The target is HTH arsR-type domain-containing protein.
Target sequence: MGKYDPAIQEIFHALADPTRCAIVAALGQGPCTVSMLAEPFQMALPSLMKHLAVLERSGVVRSHKQGRIRTCELVPARLEQAEQWLAAQRAVWEARADRMVAFVETLHRQEQAHGRGRR
Starting binder sequence: ESEAIRLLESFLRQMKQFIKILKKMIKVLAKATGDPEMARRLEFQLDRMEKKFGKRMKIIESKLERLKKRES

The two are predicted to dock like this:
């Protein structure tokens, strides 16, 4: 289910950049205008807008225009979706590891049976 | 026996790569989230993951080393 969700893949791609992580952290304090975001990063506006576009495409950030002012905010449900996906992947691999341990234990029993039978 | 060694080696390699990738992704999300509760849950999941996979890895590695000694 989550394995084939393109939205999840885009979330982690968007968050794989240190600058975009810092933008998201700033928005964690509350919604910000594009102007408010640009100042602390000392970033040219076109560069900031490229990062915001990646974050918006992923659904992690949304923006709303009120006249000439654009306000950005986090979409918490999208981050929760990413958290849930990570938990699901961990569970899949835990099950794989458990099956491999069981296989190893089977091999151990077979060794004990063969050693007993020869002596 | 050769086949068991190859299977265990391949699985260990894949599991280690998965753990490395998943740890990086958990850390990215924990740093990026503005929600302290989510950050704490992710940190807890990271600690639990390391313990649980570490225990299973040791069991598999121990058997692999035994099989290699028998074959050599």
């Amino acid at each position: 289910m989550g394995k084939y969700d393109p939205a999840i893949q885009e979330i982690f791609h968007a968050l794989a950049d240190p600058t975009r992580c810092a933008i998201v952290a700033a928005l964690g304090q509350g919604p910000c205008t594009v102007s408010m975001l640009a100042e602390p990063f000392q970033m040219a506006l076109p560069s900031l807008m490229k990062h915001l576009a990646v974050l918006e495409r992923s659904g992690v950030v949304r923006s709303h225009k009120q006249g000439r002012i654009r306000t950005c905010e986090l979409v918490p449900a999208r981050l929760e979706q990413a958290e849930q996906w990570l938990a699901a992947q961990r569970a899949v691999w835990e099950a794989r590891a458990d099956r491999m341990v069981a296989f190893v234990e089977t091999l151990h029993r077979q060794e004990q049976a063969h050693g007993r039978g020869r002596r | 026996e050769s086949e068991a060694i190859r299977l265990l080696e391949s699985f260990l390699r894949q599991m280690k790569q998965f753990i490395k990738i998943l740890k990086k992704m958990i850390k990215v999300l924990a740093k990026a989230t503005g929600d302290p509760e989510m950050a704490r849950r992710l940190e807890f999941q990271l600690d639990r993951m390391e313990k649980k996979f570490g225990k299973r890895m040791k069991i598999i590695e121990s058997k692999l080393e035994r099989l290699k000694k028998r074959e050599s």
The structures and binding effects described here are all computed predictions; none has been measured.

What happens when the starting design, our first incumbent, takes three substitutions on helix 2: Arg41 to Tyr, Ile59 to Arg and Leu67 to Val? Arg41 forms a salt bridge with the target's Glu83, Ile59 rests against the target's Val101, and Leu67 only grazes the target's Leu107 and Glu111.

Prediction: the set is computed to be unfavorable, so the incumbent stays. Tyr41 still touches Glu83, Arg59 gains a salt bridge with the target's Glu105, and Val67 has no lasting contact. One plausible cost is the charge pairing that uncharged Tyr41 cannot keep with Glu83.

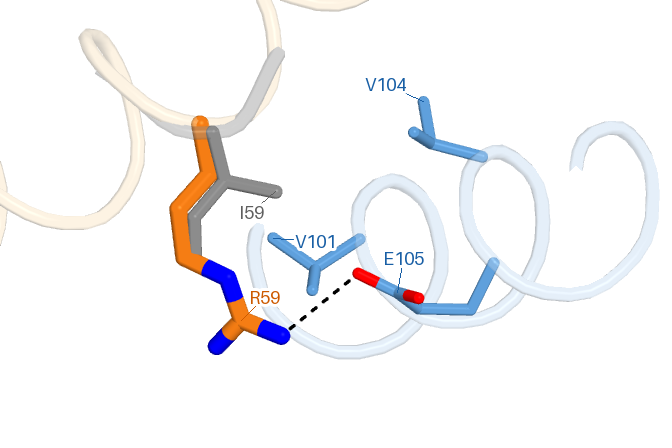
Ile59 to Arg, with the old side chain in gray, the new one in orange and the target's Val101, Val104 and Glu105 in blue. Throughout, dashed lines are the polar contacts of just the one model drawn; the discussion ignores those that don't recur across predictions.

Can the binder take a charge on helix 1 and a longer side chain near the end of helix 2? This step pairs Ala32 to Glu with Leu67 to Met. Ala32 sits against the target's Leu15 and Val24; Leu67 has only slight contact with the target's Leu107 and Glu111.

Prediction: together, these substitutions are expected to hurt, and neither is kept. Glu32 now meets the target's Cys21, while Met67 makes firmer contact with Leu107. A likely reason is that a charged side chain suits the largely nonpolar surroundings of position 32 poorly.

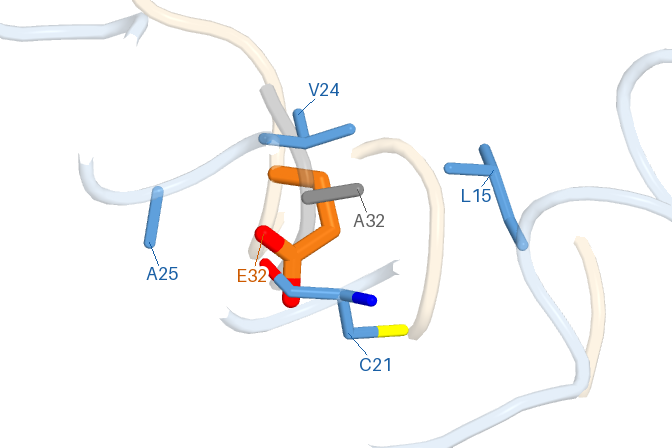
Ala32 to Glu, beside the target's Leu15, Cys21, Val24 and Ala25.

How does helix 2 respond to Leu42 to Lys, Phe53 to Leu and Leu67 to Tyr? Leu42 lightly touches the target's Glu83 and Leu86, Phe53 lies against the target's Trp93 and Glu94, and Leu67 is again the marginal residue near Leu107 and Glu111.

Prediction: this combination is computed to be unfavorable, and the incumbent is unchanged. Lys42 gains a salt bridge with Glu83, Leu53 touches the target's Arg90 as well as Trp93 and Glu94, and Tyr67 reaches Leu107 and His108. The binder also settles differently, with some helix 1 contacts lost. The local contacts alone do not explain the result.

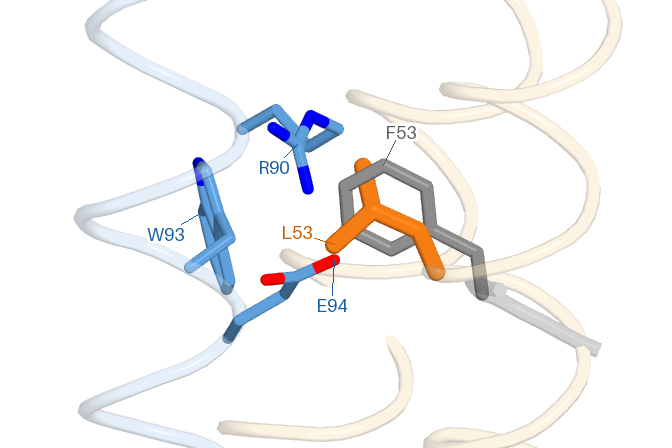
Phe53 to Leu, with the old binder laid onto the new pose, near the target's Arg90, Trp93 and Glu94.

What if an aromatic residue on helix 1 becomes polar while a charge leaves helix 2? The substitutions are Phe11 to Asn and Arg70 to Ala. Phe11 covers the target's Trp93, Arg96, Ala97 and Met100; Arg70 forms a salt bridge with the target's Glu111.

Prediction: the pair is expected neither to help nor to hurt, and it is not adopted. Asn11 hydrogen-bonds to Arg96 and keeps Met100, while Ala70 still touches Glu111 without the salt bridge. The new polar link may offset some of the lost contact, but the two effects cannot be separated.

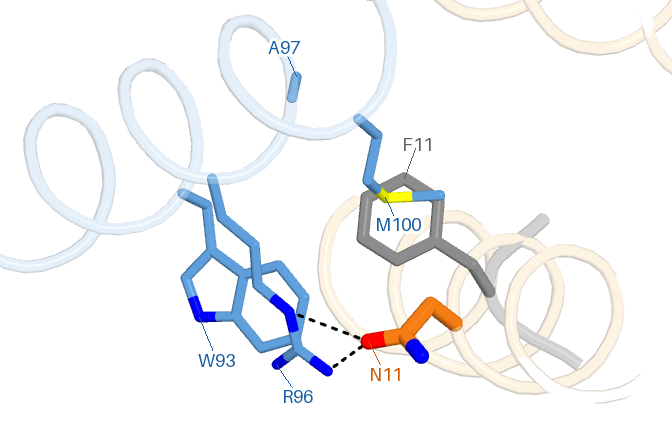
Phe11 to Asn, facing the target's Trp93, Arg96, Ala97 and Met100.

What do Leu29 to Phe on helix 1 and Ile60 to Asp on helix 2 do together? Leu29 contacts the target's Leu79, Ala82 and Glu83. Ile60 contacts the target's Met100 and Val101.

Prediction: a large loss; the pair is computed to be strongly unfavorable, and the incumbent stands. Phe29 keeps its old neighbors and adds the target's Leu86, but Asp60 loses its nonpolar contacts and lies near the like-charged Glu105 of the target. The pose moves too. Charge repulsion at position 60 is a reasonable suspect, though Phe29 is not cleared.

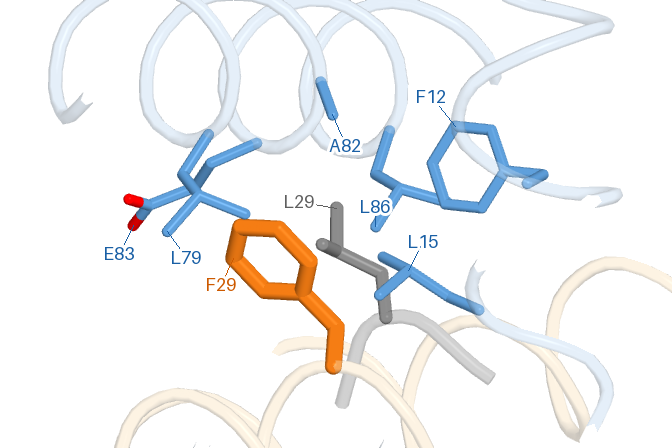
Leu29 to Phe, among the target's Phe12, Leu15, Leu79, Ala82, Glu83 and Leu86.

Could three contact residues be trimmed or exchanged at once? Met25 to Gly is on helix 1; Arg56 to Lys and Lys63 to Gln are on helix 2. Met25 touches the target's Phe12, Trp85 and Leu86. Arg56 contacts Ala97 and Val101 and pairs with Asp98, while Lys63 contacts Val104 and Leu107 and pairs with Glu111, all on the target.

Prediction: the binding effect is expected to be about nil, and the incumbent carries on unaltered. Gly25 keeps only faint contact, Lys56 retains the salt bridge with Asp98, and Gln63 hydrogen-bonds to Glu111 while adding His108. Preserved charge at 56 and polarity at 63 may help explain the tolerance.

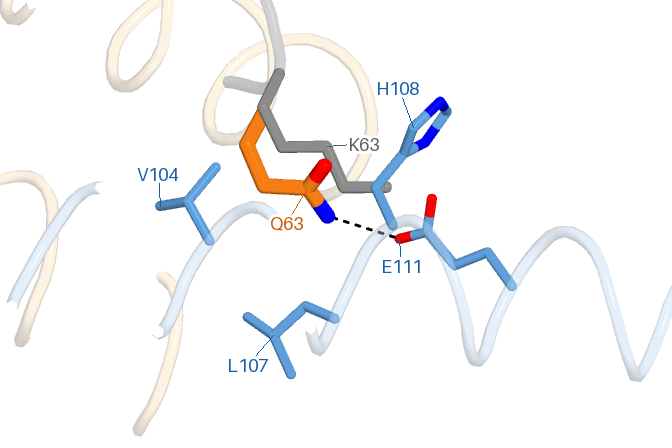
Lys63 to Gln, near the target's Val104, Leu107, His108 and Glu111.

Do two new tyrosines, one on each helix, suit this surface? The step makes Lys31 to Tyr on helix 1 and Arg41 to Tyr on helix 2. Lys31 only brushes the target's Ala25, whereas Arg41 has its salt bridge with the target's Glu83.

Prediction: the double substitution is expected to hurt, and it is set aside. Tyr31 gains contact with the target's Cys21 and Ala22, and Tyr41 still touches Glu83, but the salt bridge is gone and the binder's Met38 loses its target contacts. Losing the opposite charge at 41 is again a plausible cost.

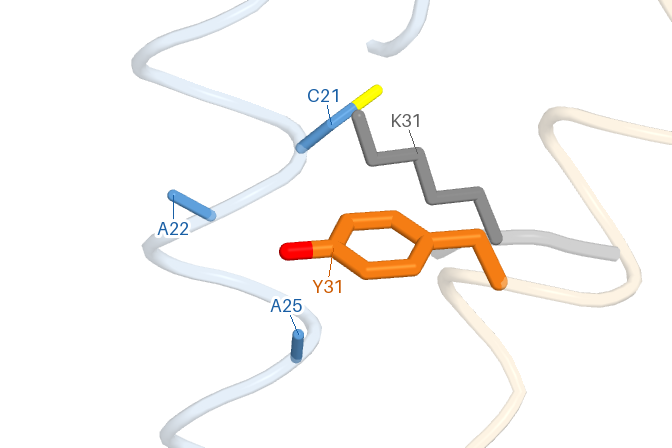
Lys31 to Tyr, beside the target's Cys21, Ala22 and Ala25.

What follows from Phe11 to Ala on helix 1 with Arg41 to Val and Phe53 to His on helix 2? Phe11 spans the target's Trp93, Arg96, Ala97 and Met100; Arg41 pairs with Glu83; Phe53 touches Trp93 and Glu94, also on the target.

Prediction: the trio is computed to be highly unfavorable, leaving the incumbent in place. Ala11 reaches only Met100, Val41 has just a trace of contact with Glu83, and His53 keeps Trp93 alone. The lost charge pairing at 41 may contribute, but this step cannot assign shares among the three.

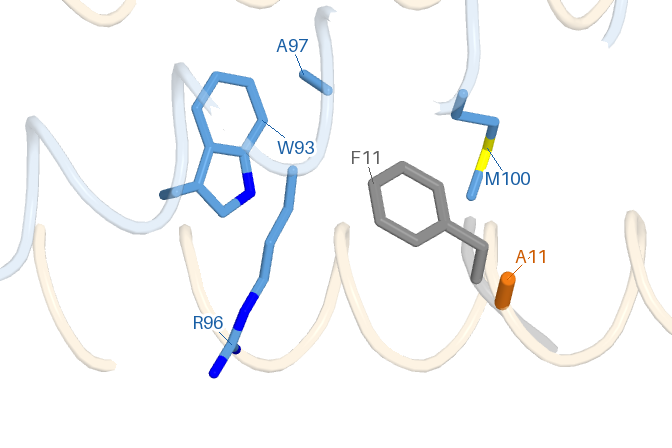
Phe11 to Ala, opposite the target's Trp93, Arg96, Ala97 and Met100.

How do Phe11 to Val and Ala32 to Trp on helix 1 fare alongside Arg70 to His on helix 2? Phe11 has the same four target neighbors as before, Ala32 contacts the target's Leu15 and Val24, and Arg70 pairs with the target's Glu111.

Prediction: this set, too, is computed to be unfavorable, and none of it is retained. Val11 keeps only Met100, Trp32 shifts to the target's Cys21, Ala22 and Ala25, and His70 touches Glu111 without a salt bridge. The large Trp may be too bulky where Ala sat, although the other substitutions could also contribute.

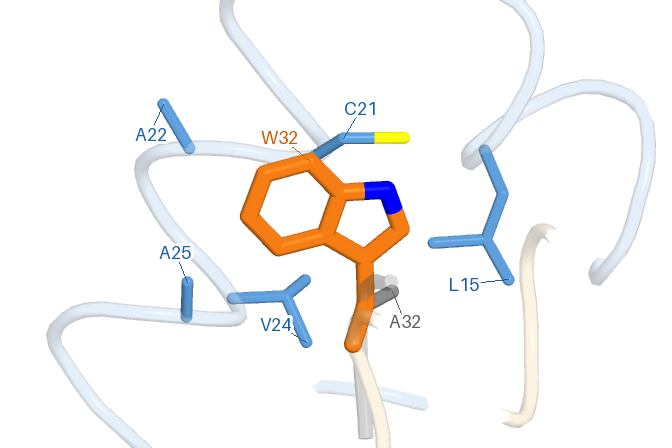
Ala32 to Trp, near the target's Leu15, Cys21, Ala22, Val24 and Ala25.

What changes with Ala4 to Ile and Phe18 to Gln on helix 1, plus Arg48 to Asp on helix 2? Ala4 scarcely reaches the target's Leu107, Phe18 contacts the target's Gln89 and Trp93, and Arg48 has no lasting target contact.

Prediction: the trio is expected to help, by a clear margin. All three substitutions are carried forward in a new incumbent. Ile4 makes firmer contact with Leu107, Gln18 keeps Trp93, and Asp48 forms a salt bridge with the target's Arg90. That pairing of opposite charges is a likely contributor, but the gain belongs to the set.

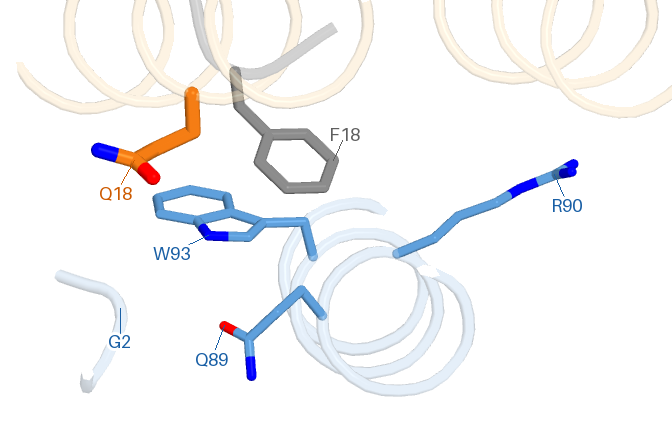
Phe18 to Gln, with the target's Gly2, Gln89, Arg90 and Trp93.

Does the beginning of the binder have room to vary? Glu1 to Ala lies in the loop before helix 1, and Gln14 to His lies on helix 1. Glu1 has no lasting target contact; Gln14 lightly meets the target's Trp93.

Prediction: the pair is computed to be neutral, so the incumbent remains. Ala1 is still without a target contact, and His14 touches Trp93 more firmly. The extra aromatic contact brings no predicted gain, and the contacts do not say why.

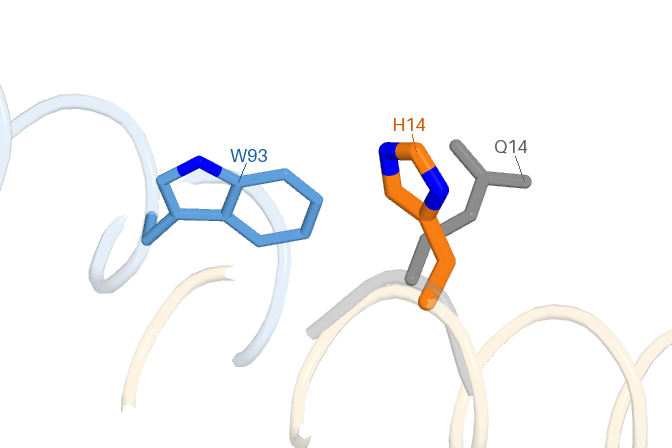
Gln14 to His, facing the target's Trp93.

What comes of Met25 to Ile on helix 1 and Asp48 to Tyr on helix 2? Met25 touches the target's Phe12, Trp85 and Leu86, while Asp48 holds the salt bridge with the target's Arg90.

Prediction: the two are expected to hurt, and Asp48 stays in the incumbent along with Met25. Ile25 keeps all three neighbors, and Tyr48 still touches Arg90, but without a salt bridge. The missing negative charge at 48 is the likelier cause, though not an isolated one.

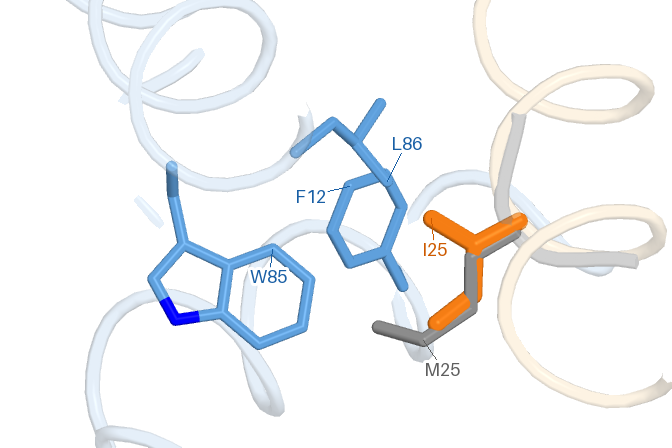
Met25 to Ile, with the target's Phe12, Trp85 and Leu86.

Are branched nonpolar residues interchangeable here? The step combines Leu8 to Ile on helix 1 with Ile59 to Val on helix 2. Leu8 rests on the target's Met100, and Ile59 on the target's Val101.

Prediction: no real change is expected, and the incumbent is kept. Ile8 moves its contact to the target's Val104, while Val59 stays on Val101. Similar size and polarity probably account for the tolerance.

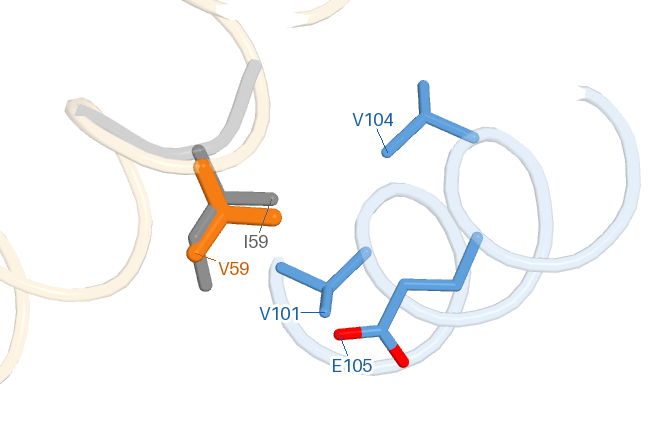
Ile59 to Val, near the target's Val101, Val104 and Glu105.

What if one helix 1 leucine shrinks and another becomes aromatic? Leu22 to Ala and Leu29 to Phe are made together. Leu22 contacts the target's Gln89; Leu29 contacts the target's Phe12, Ala82 and Glu83.

Prediction: the pair is computed to be unfavorable by a large margin, and the incumbent holds. Ala22 has only a faint touch on Leu86, while Phe29 meets Ile11, Leu15, Leu79 and Ala82, all on the target. Side-chain size is a plausible problem at either position, but the step does not tell them apart.

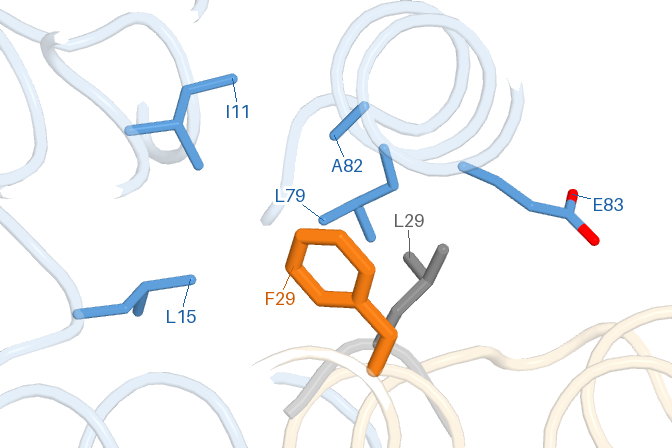
Leu29 to Phe, with the old binder laid onto the new pose, beside the target's Ile11, Leu15, Leu79, Ala82 and Glu83.

How well do Leu7 to Phe on helix 1 and Met38 to Pro on helix 2 sit together? Leu7 contacts the target's Met100 and Phe103. Met38 contacts the target's Leu79, Glu80 and Glu83.

Prediction: this combination is expected to hurt and is not carried forward. Phe7 keeps both of its neighbors, but Pro38 has no lasting target contact. Proline generally fits poorly within a helix, which makes it the likelier cost.

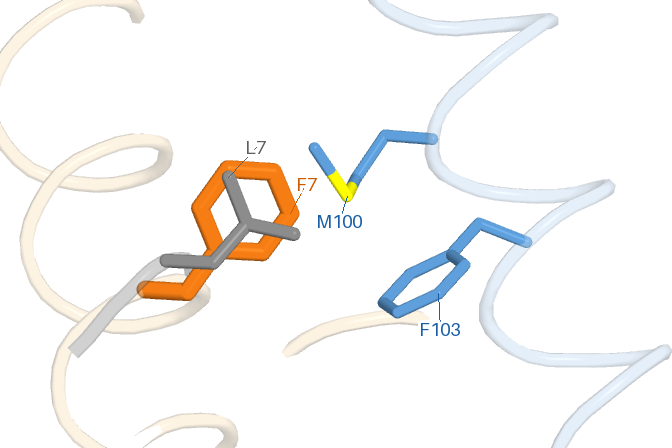
Leu7 to Phe, against the target's Met100 and Phe103.

Can charge be adjusted on both helices? Gln14 to Glu is on helix 1 and Lys52 to Arg on helix 2. Gln14 has light contact with the target's Trp93, and Lys52 lies near the like-charged Arg90 of the target.

Prediction: the substitutions are computed to be neither favorable nor unfavorable, so the incumbent keeps its own residues. Glu14 touches Trp93 and forms a salt bridge with the target's Arg96, while Arg52 remains near Arg90. The unrelieved like charges at 52 may limit any benefit.

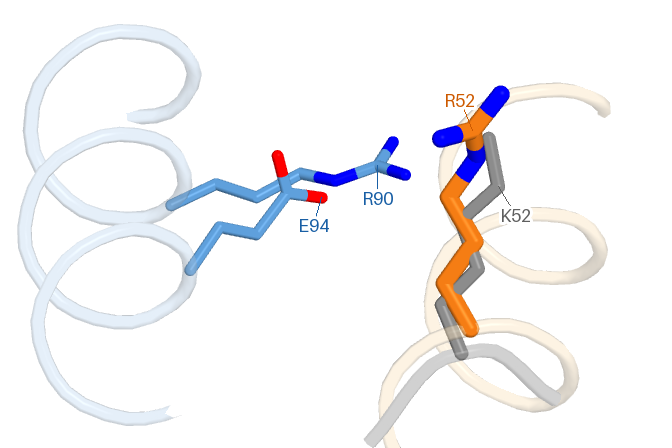
Lys52 to Arg, near the target's Arg90 and Glu94.

Can one aromatic side chain be added as another is removed? Met15 to Tyr on helix 1 joins Phe53 to Ala and Arg56 to Lys on helix 2. Met15 contacts the target's Trp93; Phe53 contacts Trp93, Glu94 and Ala97; Arg56 contacts Ala97 and Val101 and pairs with Asp98, all on the target.

Prediction: overall, binding is expected to stay level, and the incumbent is unchanged. Tyr15 touches Trp93 and Ala97, Ala53 has no lasting contact, and Lys56 keeps every Arg56 contact, including the salt bridge. Tyr15 may compensate for the loss at 53, though that remains untested.

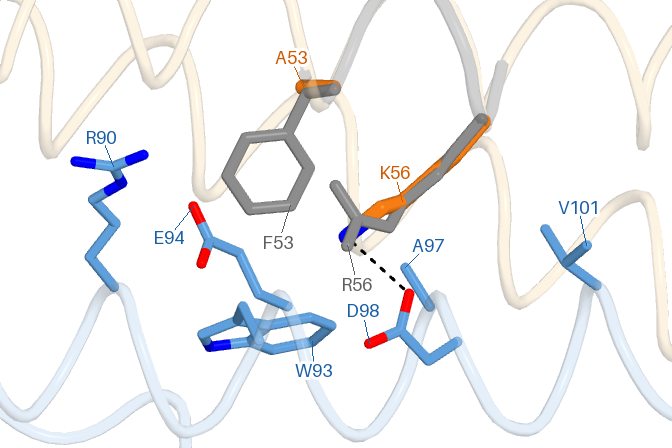
Arg56 to Lys and Phe53 to Ala, with the target's Arg90, Trp93, Glu94, Ala97, Asp98 and Val101.

Do larger aromatic residues suit Met25 to Tyr on helix 1 and Lys63 to Phe on helix 2? Met25 touches the target's Phe12, Trp85 and Leu86. Lys63 contacts the target's Val104 and Leu107 and pairs with Glu111.

Prediction: the pair is computed to be neutral and is not adopted. Tyr25 keeps the same three neighbors; Phe63 gives up the salt bridge but keeps Val104 and Leu107 and adds His108. Nonpolar contact may be making up for the lost charge pairing at 63.

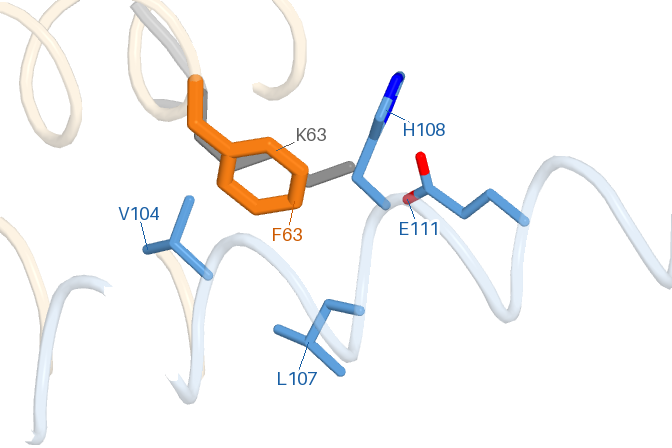
Lys63 to Phe, among the target's Val104, Leu107, His108 and Glu111.

What do Ile26 to Tyr and Ala32 to Gly, both on helix 1, do to the interface? Ile26 rests on the target's Leu86, and Ala32 on the target's Leu15 and Cys21.

Prediction: the pair is expected to help, again clearly, and both substitutions enter the new incumbent. Tyr26 stays on Leu86, and Gly32 makes only light contact with Leu15, Cys21 and Val24. The binder's Val28 gains the target's Phe12 and Ala16. A smaller residue at 32 may ease the fit, but Tyr26 could equally contribute.

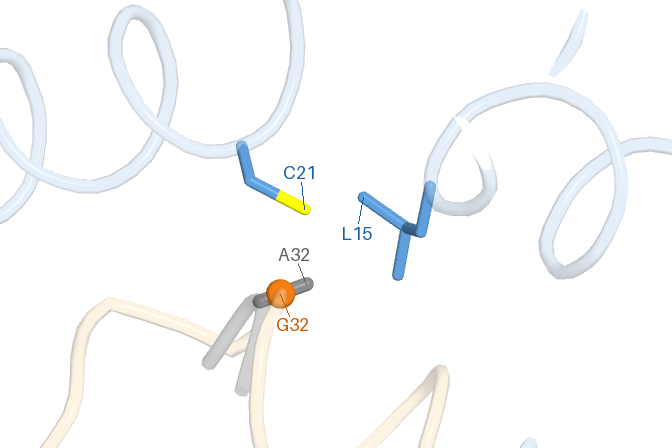
Ala32 to Gly, beside the target's Leu15 and Cys21.

That last incumbent is the best design overall by prediction. It differs from the start by Ala4 to Ile, Phe18 to Gln, Ile26 to Tyr, Ala32 to Gly and Arg48 to Asp.
Final binder sequence: ESEIIRLLESFLRQMKQQIKILKKMYKVLAKGTGDPEMARRLEFQLDDMEKKFGKRMKIIESKLERLKKRES

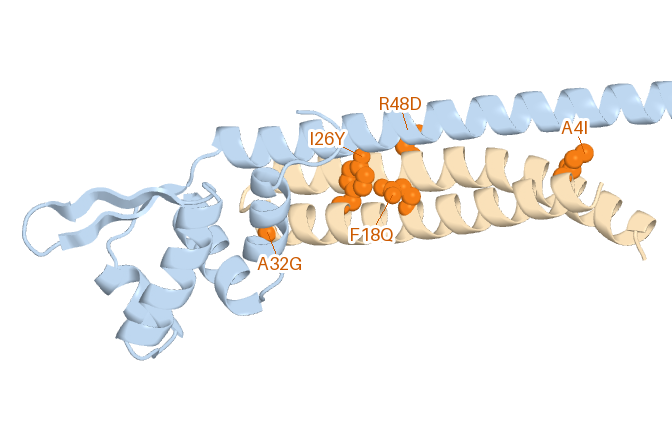
The whole final complex, with the target in pale blue, the binder in pale orange and the side chains that differ from the start as orange spheres.

What does this target want from a binder? The predictions favor a nonpolar strip in which binder Leu7, Leu8, Phe11 and Ile60 meet the target's Met100 and its neighbors. Position 60 should stay nonpolar, since Asp there coincides with a large predicted loss near the target's Glu105. Val can stand in for Ile59. Phe11 has the broadest contact, and its Ala and Val versions appear only in losing sets, yet Asn is tolerated in one pair.

Around that strip, the predictions favor matched charges: Arg41 facing the target's Glu83, Asp48 facing Arg90, and Arg or Lys at 56 facing Asp98. Every set that removes the charge at 41 or 48 fares worse, though always with other substitutions present. Positions 63 and 70 also pair with the target's Glu111, but less strictly: Gln or Phe at 63 is neutral in its set, as is Ala at 70, while His at 70 appears in a losing one.

Near the target's Leu15 and Cys21, position 32 seems to want a small residue; Glu and Trp both sit in losing sets, and Gly in a winning one. Leu29 is best left alone, because Phe accompanies a large predicted loss both times. Position 25 is more forgiving, with Gly and Tyr both neutral in their sets. At 53, Phe makes good contact, but its value is unsettled, since Ala is tolerated in one set while Leu and His appear in losing ones. Proline at 38 is best avoided.